Q: The target is the bacterial quinol monooxygenase YgiN: MAQTSTAPVVRMAELEIDPAQLDAYTALLTEEIEASVRIEPGVLALNAVAVKGSPNQIRILEVYADQAAYEAHLKTPHFLKYKSGTAAMVRSLRLIETDPVMLCSKPGKGADACSPATR

The starting antibody Fv is: VH: EVQLVQSGAEVKKPGASVKVSCKASGYISTYTFAHWVRQAPGQGLEWIGGIFPVYGATYYRRKFQGRVTMTADTSTSTVYMELSSLRSEDTAVYYCARTRAVGGVIELAFFYWGQGTLVTVSS VL: DVQVTQSPSSLSASVGDRVTITCRSSQSTEDDYYPNDLSWYLHKPGKAPQLLIYDASKRASGVPDRFSGSGSGTDFTLTISSLQPEDFATYYCLQYSDFRLTFGQGTKVEIK

Predicted complex (target, then binder):
């Protein structure tokens, strides 16, 4: 019997946004993140930040339960609204695949705050 | 079954504009995308751009930016492409295509195609 | 714009032959959210294009199982395991990642 692993998919997105469209971009991103976390149980975290002093430089840590969850996320109406609506606002995008070293957050409902990386 | 029916052939002079329509018959989800593709004589297929009709978001191939406008009327399940400042090299068959949505999942390939609209640009 | 190159541009084949067509992006896809955003179409003169394969390897409804697709990232292949008379046509790949959609230049499959 083959072993099955459901390792999380963890990505760092680095985006450069057209400064003239930053407010519109941020509204679409915020809507997408809220919908994704609320609707999709396989979206474990989407944490977006802007670099201080360079507000059009956006960094997003994305955590999905497994590859299937990641692939499903890419086909949702809320993700595709964001992607299609922001296509002309994004000057560059770099997706960095990562191996988690440690994923921790304060639990909202008593779950463990930390998940050590699996090998 | 979804059928896409396009408006009829057009003959235009250089510098004019053309607007081609594409109406879906049968049920099509409000979350499907629409695309326009052309084929000039002796050439391959060329993607022009697309629209997400429910939100009105558009995205155009850079080559056509500034000359193309895509719009939609979701109440009639109709999408439009308008191409301005026509040249002889814009002579082509113009196709509309649409994606598919099944069970809340949007598939992005072009599942449905219109019959094509010949646009001829000549002096 | 992303450049997509098909190979070969044309080929001659007989009924029963195995045909392989490749599609390659001219640009890196390392920043692609979904590396399988590629589809294959069949196109005959006077008719609308017809979807054969989507998401690199999934056969569209009604498409015979002699058609198969493979690949991911930058390199993709359409295979026709045993060519039939109705398969003489021009084939196109379409990369649709990140709403930067690009057709390959086409591969004309002609009777030998």
């Amino acid at each position: 019997m083959a072993q099955t692993s459901t390792a999380p998919v963890v990505r760092m997105a680095e985006l450069e946004i057209d400064p003239a469209q930053l407010d519109a971009y941020t509204a679409l991103l915020t809507e997408e993140i809220e919908a994704s976390v609320r609707i999709e149980p396989g979206v474990l975290a989407l944490n977006a930040v802007a670099v201080k002093g360079s507000p059009n430089q956006i960094r997003i840590l994305e955590v999905y339960a497994d590859q299937a969850a990641y692939e499903a996320h890419l086909k949702t109406p809320h993700f595709l609204k964001y992607k299609s609506g922001t296509a002309a606002m994004v000057r560059s995008l770099r997706l960095i695949e990562t191996d988690p070293v440690m994923l921790c957050s304060k639990p909202g409902k008593g779950a463990d705050a930390c998940s050590p990386a699996t090998r | 079954e979804v059928q896409l029916v396009q408006s009829g052939a057009e003959v235009k002079k250089p510098g004019a504009s053309v607007k081609v329509s594409c109406k879906a018959s049968g049920y099509i989800s409000t979350y499907t995308f629409a695309h326009w593709v052309r084929q000039a004589p002796g050439q391959g297929l060329e993607w022009i751009g697309g629209i997400f009709p429910v939100y009105g978001a558009t995205y155009y191939r850079r080559k056509f930016q500034g000359r193309v406008t895509m719009t939609a009327d979701t109440s009639t399940s109709t999408v439009y492409m308008e191409l301005s400042s026509l040249r002889s090299e814009d002579t082509a068959v113009y196709y509309c295509a649409r994606t598919r949505a099944v069970g809340g999942v949007i598939e992005l390939a072009f599942f449905y195609w219109g019959q094509g609209t010949l646009v001829t640009v000549s002096s | 714009d992303v450049q997509v190159t098909q190979s070969p541009s044309s080929l001659s084949a007989s009924v029963g032959d195995r045909v392989t067509i490749t599609c390659r992006s001219s640009q890196s896809t390392e920043d692609d959210y979904y590396p399988n955003d590629l589809s294959w179409y069949l196109h005959k003169p006077g008719k609308a294009p017809q979807l054969l394969i989507y998401d690199a390897s999934k056969r569209a409804s009604g498409v015979p199982d002699r058609f198969s697709g493979s690949g991911s990232g930058t390199d993709f292949t359409l295979t026709i395991s045993s060519l039939q008379p109705e398969d003489f046509a021009t084939y196109y790949c379409l990369q649709y990642s990140d709403f930067r959609l690009t057709f390959g230049q086409g591969t004309k499959v002609e009777i030998k």

Where does it sit on the target?

A: It covers a mostly helical patch from target Leu74 to Ser84 and reaches a strand carrying Leu93 and Leu95. Several antibody side chains gather around target Leu80. Target Lys75 forms salt bridges with VH Glu107 and VL Asp55, and target Lys83 with VL Asp98.

All structures and binding effects here are computed, not measured. Numbering is sequential along each chain, and residues without a VH or VL label belong to the target.

Q: What does VH valine 105 to leucine do, in CDR-H3?

A: It is predicted to stabilize the complex, and this design becomes the incumbent. Valine rests against Lys75 alone, whereas leucine also reaches Ala72 and Thr76, probably thanks to its extra length. Elsewhere, VL Glu30 gains a backbone hydrogen bond with Leu95.

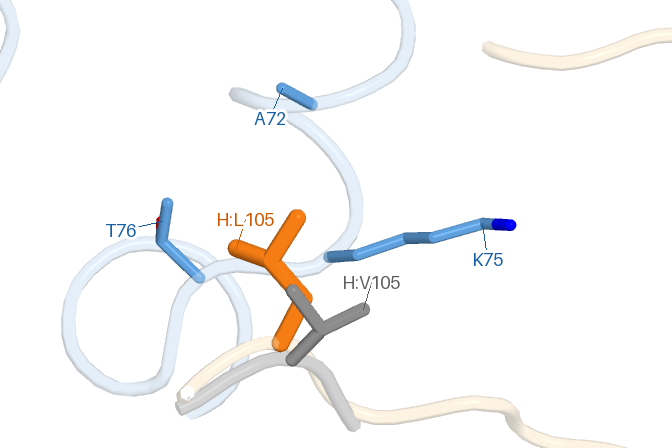
VH valine 105 to leucine, with the old side chain gray, the new one orange, and target Ala72, Lys75 and Thr76 blue. Only one of the repeated predictions is pictured each time, with dashes for its possible hydrogen bonds; some don't hold up in repeat predictions, and the text doesn't count them.

Q: And VH leucine 108 to phenylalanine, in the same loop?

A: The calculation disfavors it, so leucine stays. Either side chain contacts Leu80. VL Asp31 now meets Arg94, but VH Phe52 loses Lys81 and VL Glu30 loses its bond to Leu95. The bulkier ring may shift how the antibody sits.

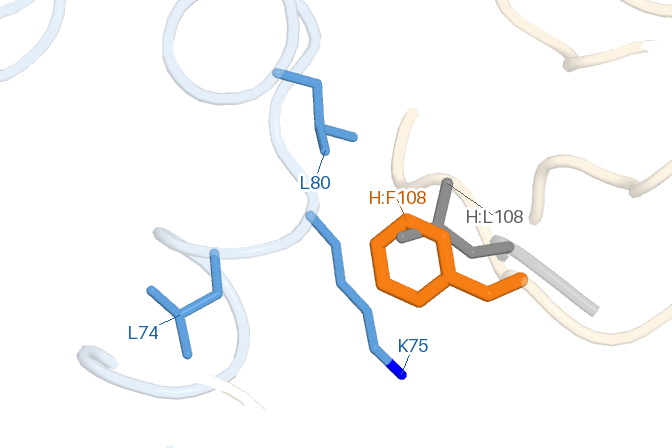
VH leucine 108 to phenylalanine, beside target Leu74, Lys75 and Leu80.

Q: What about VH phenylalanine 33 to histidine, in CDR-H1?

A: This design is expected to be a weaker binder than the incumbent and is dropped. Phenylalanine lies against Leu80, which the smaller, more polar histidine only grazes. CDR-L1 gains some contacts and loses the VL Glu30 backbone bond, but the likely cost is poorer hydrophobic cover for Leu80.

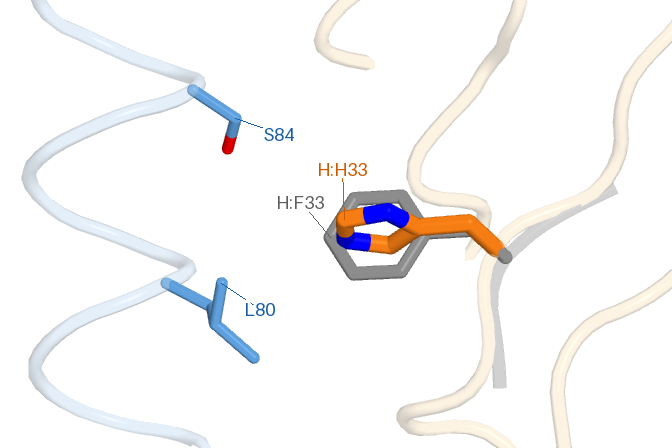
VH phenylalanine 33 to histidine, near target Leu80 and Ser84.

Q: How do VH glycine 104 to asparagine and VL tyrosine 33 to asparagine fare together?

A: Predicted binding is about unchanged, and the incumbent stays. VH position 104, in CDR-H3, only skims the target either way. In CDR-L1, VL Tyr33 contacts Leu74, Phe79, Lys83, Leu93 and Leu95, while asparagine keeps Leu74 and hydrogen-bonds to Lys83. That bond may offset the lost packing, though the two mutations cannot be judged separately.

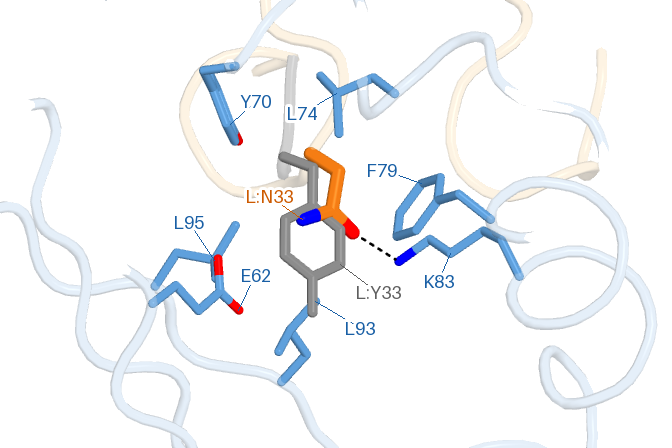
VL tyrosine 33 to asparagine, among target residues including Leu74, Phe79, Lys83 and Leu95.

Q: What happens with VH leucine 105 to isoleucine?

A: It is predicted to destabilize the complex, so leucine is kept. Isoleucine holds Lys75 but gives up Ala72 and Thr76. Like valine, it branches next to the backbone, which suggests that shape matters here more than overall size.

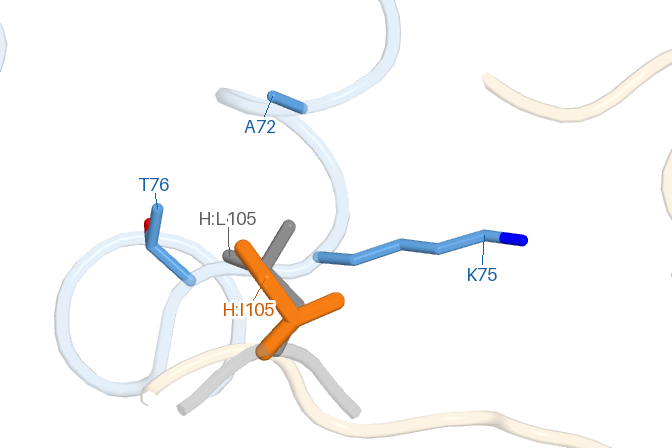
VH leucine 105 to isoleucine, with target Ala72, Lys75 and Thr76.

Q: And VH leucine 108 to lysine?

A: A much weaker binder is expected, and the incumbent stands. Lysine loses the Leu80 contact and merely brushes Leu74, while VH Ile106 comes away from Pro77. A positive charge probably suits this spot poorly, since it is hydrophobic and flanked by target lysines.

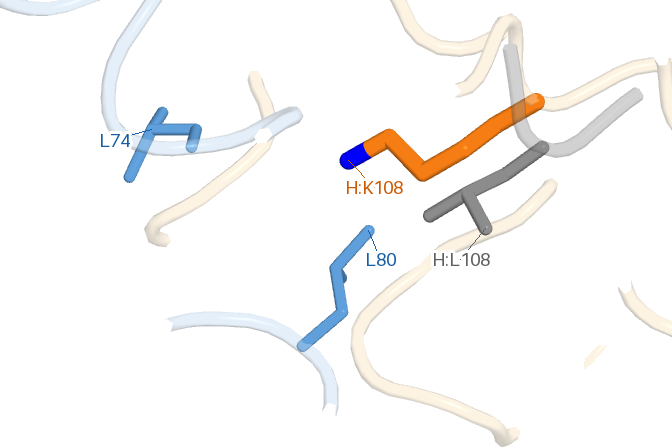
VH leucine 108 to lysine, near target Leu74 and Leu80.

Q: In CDR-H2, what does VH alanine 57 to isoleucine do?

A: It is favored by the calculation and carried forward. Alanine hardly reaches Ser84, but isoleucine settles against Lys81, Ser84 and Gly85. The larger side chain seems to fill open space along the helix, where glycine leaves the backbone exposed.

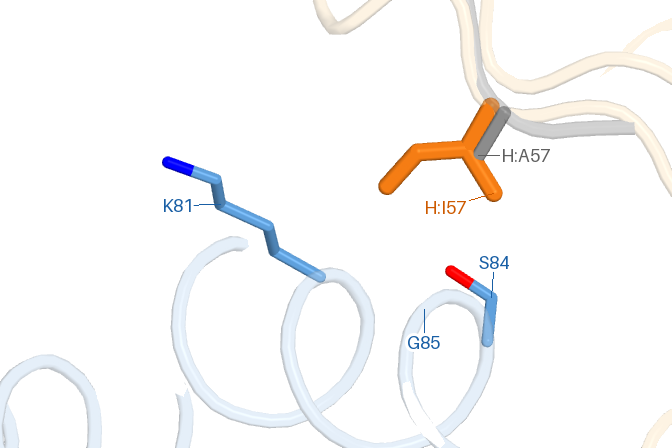
VH alanine 57 to isoleucine, beside target Lys81, Ser84 and Gly85.

Q: What about VL tyrosine 34 to phenylalanine, in CDR-L1?

A: The calculation is indifferent, so tyrosine remains. Both rings contact Phe79, and phenylalanine adds Leu80, while VL Tyr33 gains packing against Glu62 and Tyr70. The hydroxyl appears dispensable, and the added contacts bring no evident benefit.

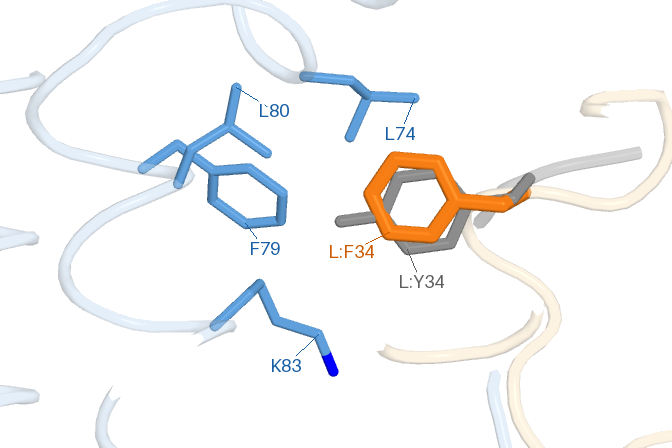
VL tyrosine 34 to phenylalanine, with target Leu74, Phe79, Leu80 and Lys83.

Q: And nearby, VL aspartate 32 to serine?

A: Expected binding is much the same, and the mutation is not kept. Aspartate lightly touches Leu95, and serine is just as peripheral to Leu93 and Leu95. VL Tyr33 again picks up packing against Glu62 and Tyr70.

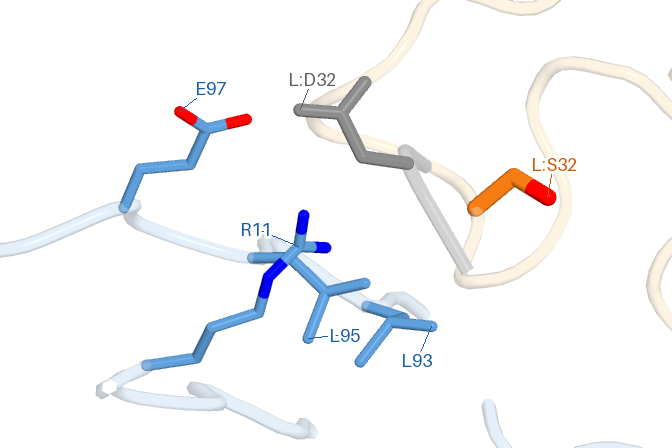
VL aspartate 32 to serine, near target Arg11, Leu93, Leu95 and Glu97.

Q: What comes of pairing VH isoleucine 57 to histidine with VH leucine 105 to valine?

A: The pair is disfavored by the calculation, and the incumbent holds. Histidine keeps isoleucine's contacts and adds hydrogen bonds to Ser84 and the Gly85 backbone. Valine loses Ala72 and Thr76, and VL Phe99 loses Leu80. The earlier comparison of valine with leucine makes valine a plausible cause, but histidine's own effect is unknown.

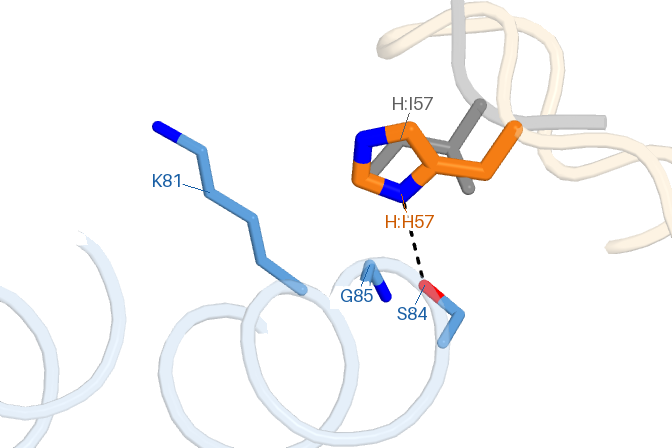
VH isoleucine 57 to histidine, beside target Lys81, Ser84 and Gly85.

Q: How does VL tyrosine 33 to threonine compare?

A: It comes out about level in predicted binding, so tyrosine stays. Threonine gives up the hydrogen bond to Glu62 and the contacts with Leu74 and Phe79. It still meets Lys83 and Leu95 and, like asparagine, hydrogen-bonds to Lys83, which may compensate.

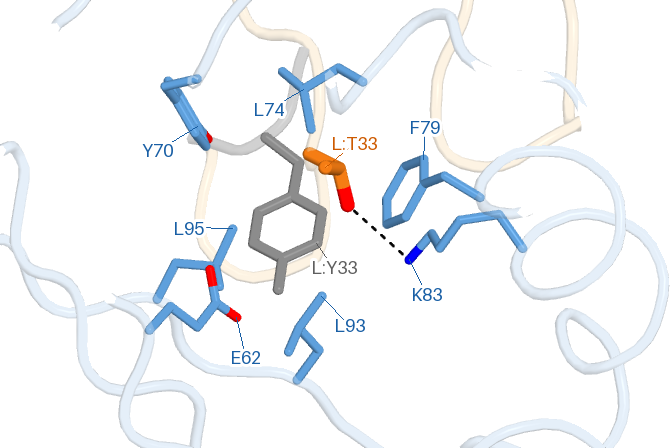
VL tyrosine 33 to threonine, among target residues including Glu62, Leu74, Phe79, Lys83 and Leu95.

Q: And VL aspartate 31 to serine together with VL aspartate 32 to threonine?

A: This design is expected to be a stronger binder and becomes the incumbent. The contacts do not explain why. These positions only graze Leu93 and Leu95 before and after, and the packing that VL Tyr33 gains against Glu62 and Tyr70 also appears in designs with no predicted benefit. Removing two negative charges from an acidic loop might help it settle, but neither mutation can be credited alone.

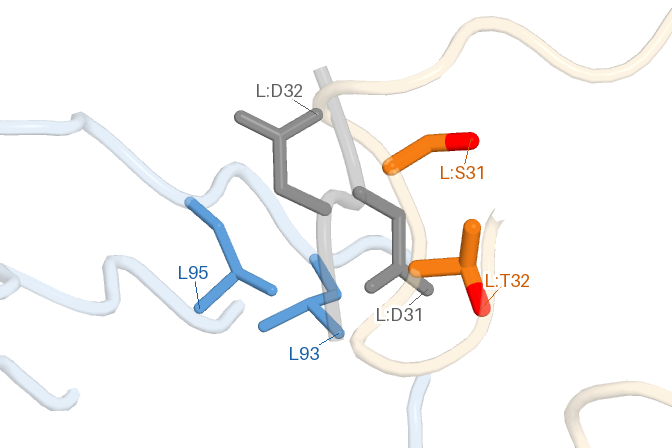
VL aspartate 31 to serine and VL aspartate 32 to threonine near target Leu93 and Leu95, with the old binder laid onto the new pose.

Q: Back in CDR-H3, what does VH isoleucine 106 to glutamate do?

A: It is predicted to destabilize the complex greatly, and isoleucine is retained. The backbone hydrogen bond with Lys75 and the Leu80 contact survive, but Pro77 is lost. VL Glu30 also loses a salt bridge to Arg94 and its backbone bond to Leu95, while VL Tyr33 gains Lys83. Placing a carboxylate against hydrophobic Leu80 is probably costly.

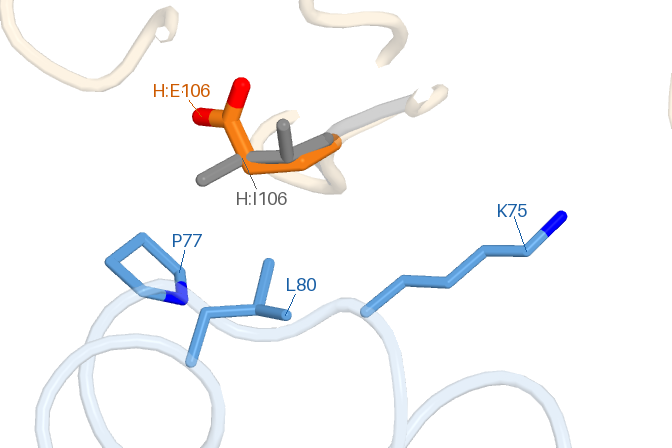
VH isoleucine 106 to glutamate, with target Lys75, Pro77 and Leu80.

Q: How does VL tyrosine 34 to phenylalanine fare on this incumbent?

A: It is again neutral in the calculation and is not adopted. Here tyrosine contacts Leu74 and hydrogen-bonds to its backbone. Phenylalanine trades those for Leu80 and Lys83 while keeping Phe79, apparently an even exchange.

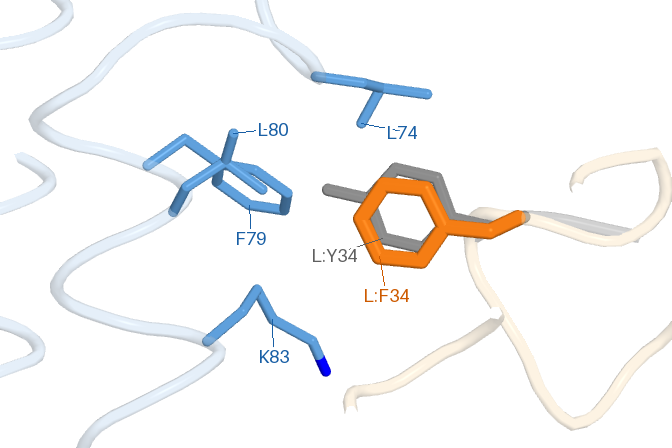
VL tyrosine 34 to phenylalanine, beside target Leu74, Phe79, Leu80 and Lys83.

Q: And that same mutation combined with VH isoleucine 106 to valine?

A: No clear change in binding is predicted, so the incumbent remains. VL Phe34 contacts Phe79 and Lys83. Valine keeps the Lys75 backbone bond and Leu80 but loses Pro77, and the VL Glu30 salt bridge to Arg94 goes too. The glutamate design shares both losses, so its charge seems the likelier reason for its large predicted penalty.

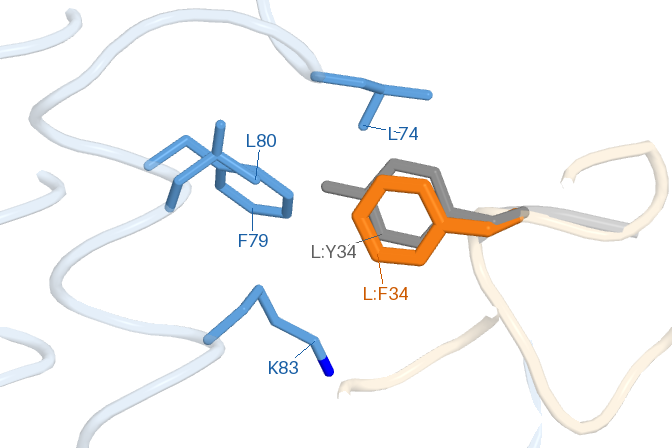
VL tyrosine 34 to phenylalanine in the paired design, with target Leu74, Phe79, Leu80 and Lys83.

Q: Which design ranks best overall?

A: The one with VH Ile57, VH Leu105, VL Ser31 and VL Thr32, which is expected to be a much stronger binder than the start. Its sequence is: VH: EVQLVQSGAEVKKPGASVKVSCKASGYISTYTFAHWVRQAPGQGLEWIGGIFPVYGITYYRRKFQGRVTMTADTSTSTVYMELSSLRSEDTAVYYCARTRAVGGLIELAFFYWGQGTLVTVSS VL: DVQVTQSPSSLSASVGDRVTITCRSSQSTESTYYPNDLSWYLHKPGKAPQLLIYDASKRASGVPDRFSGSGSGTDFTLTISSLQPEDFATYYCLQYSDFRLTFGQGTKVEIK

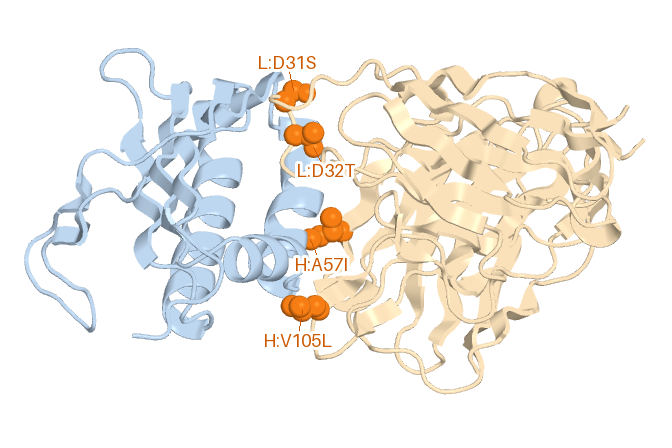
The final complex, with the target pale blue, the binder pale orange and side chains that differ from the start as orange spheres.

Q: What does this target want from a binder?

A: The predictions favor hydrophobic cover around Leu80, with phenylalanine at VH 33, leucine at VH 108 and an aliphatic residue at VH 106, whose backbone bonds to Lys75. Beside that core, they favor VH Leu105 reaching Ala72 and Thr76, and VH Ile57 lying along Lys81, Ser84 and Gly85. The salt bridges to Lys75 and Lys83 persist in the best design, though no mutation tests them.

CDR-L1 is more permissive, accepting smaller polar residues at VL 33 and either tyrosine or phenylalanine at VL 34. Serine and threonine together are favored over the aspartates at VL 31 and 32.

Above all, the predictions argue against lysine at VH 108 and glutamate at VH 106, both charges in the hydrophobic core. They also disfavor phenylalanine at VH 108, histidine at VH 33, and valine or isoleucine at VH 105.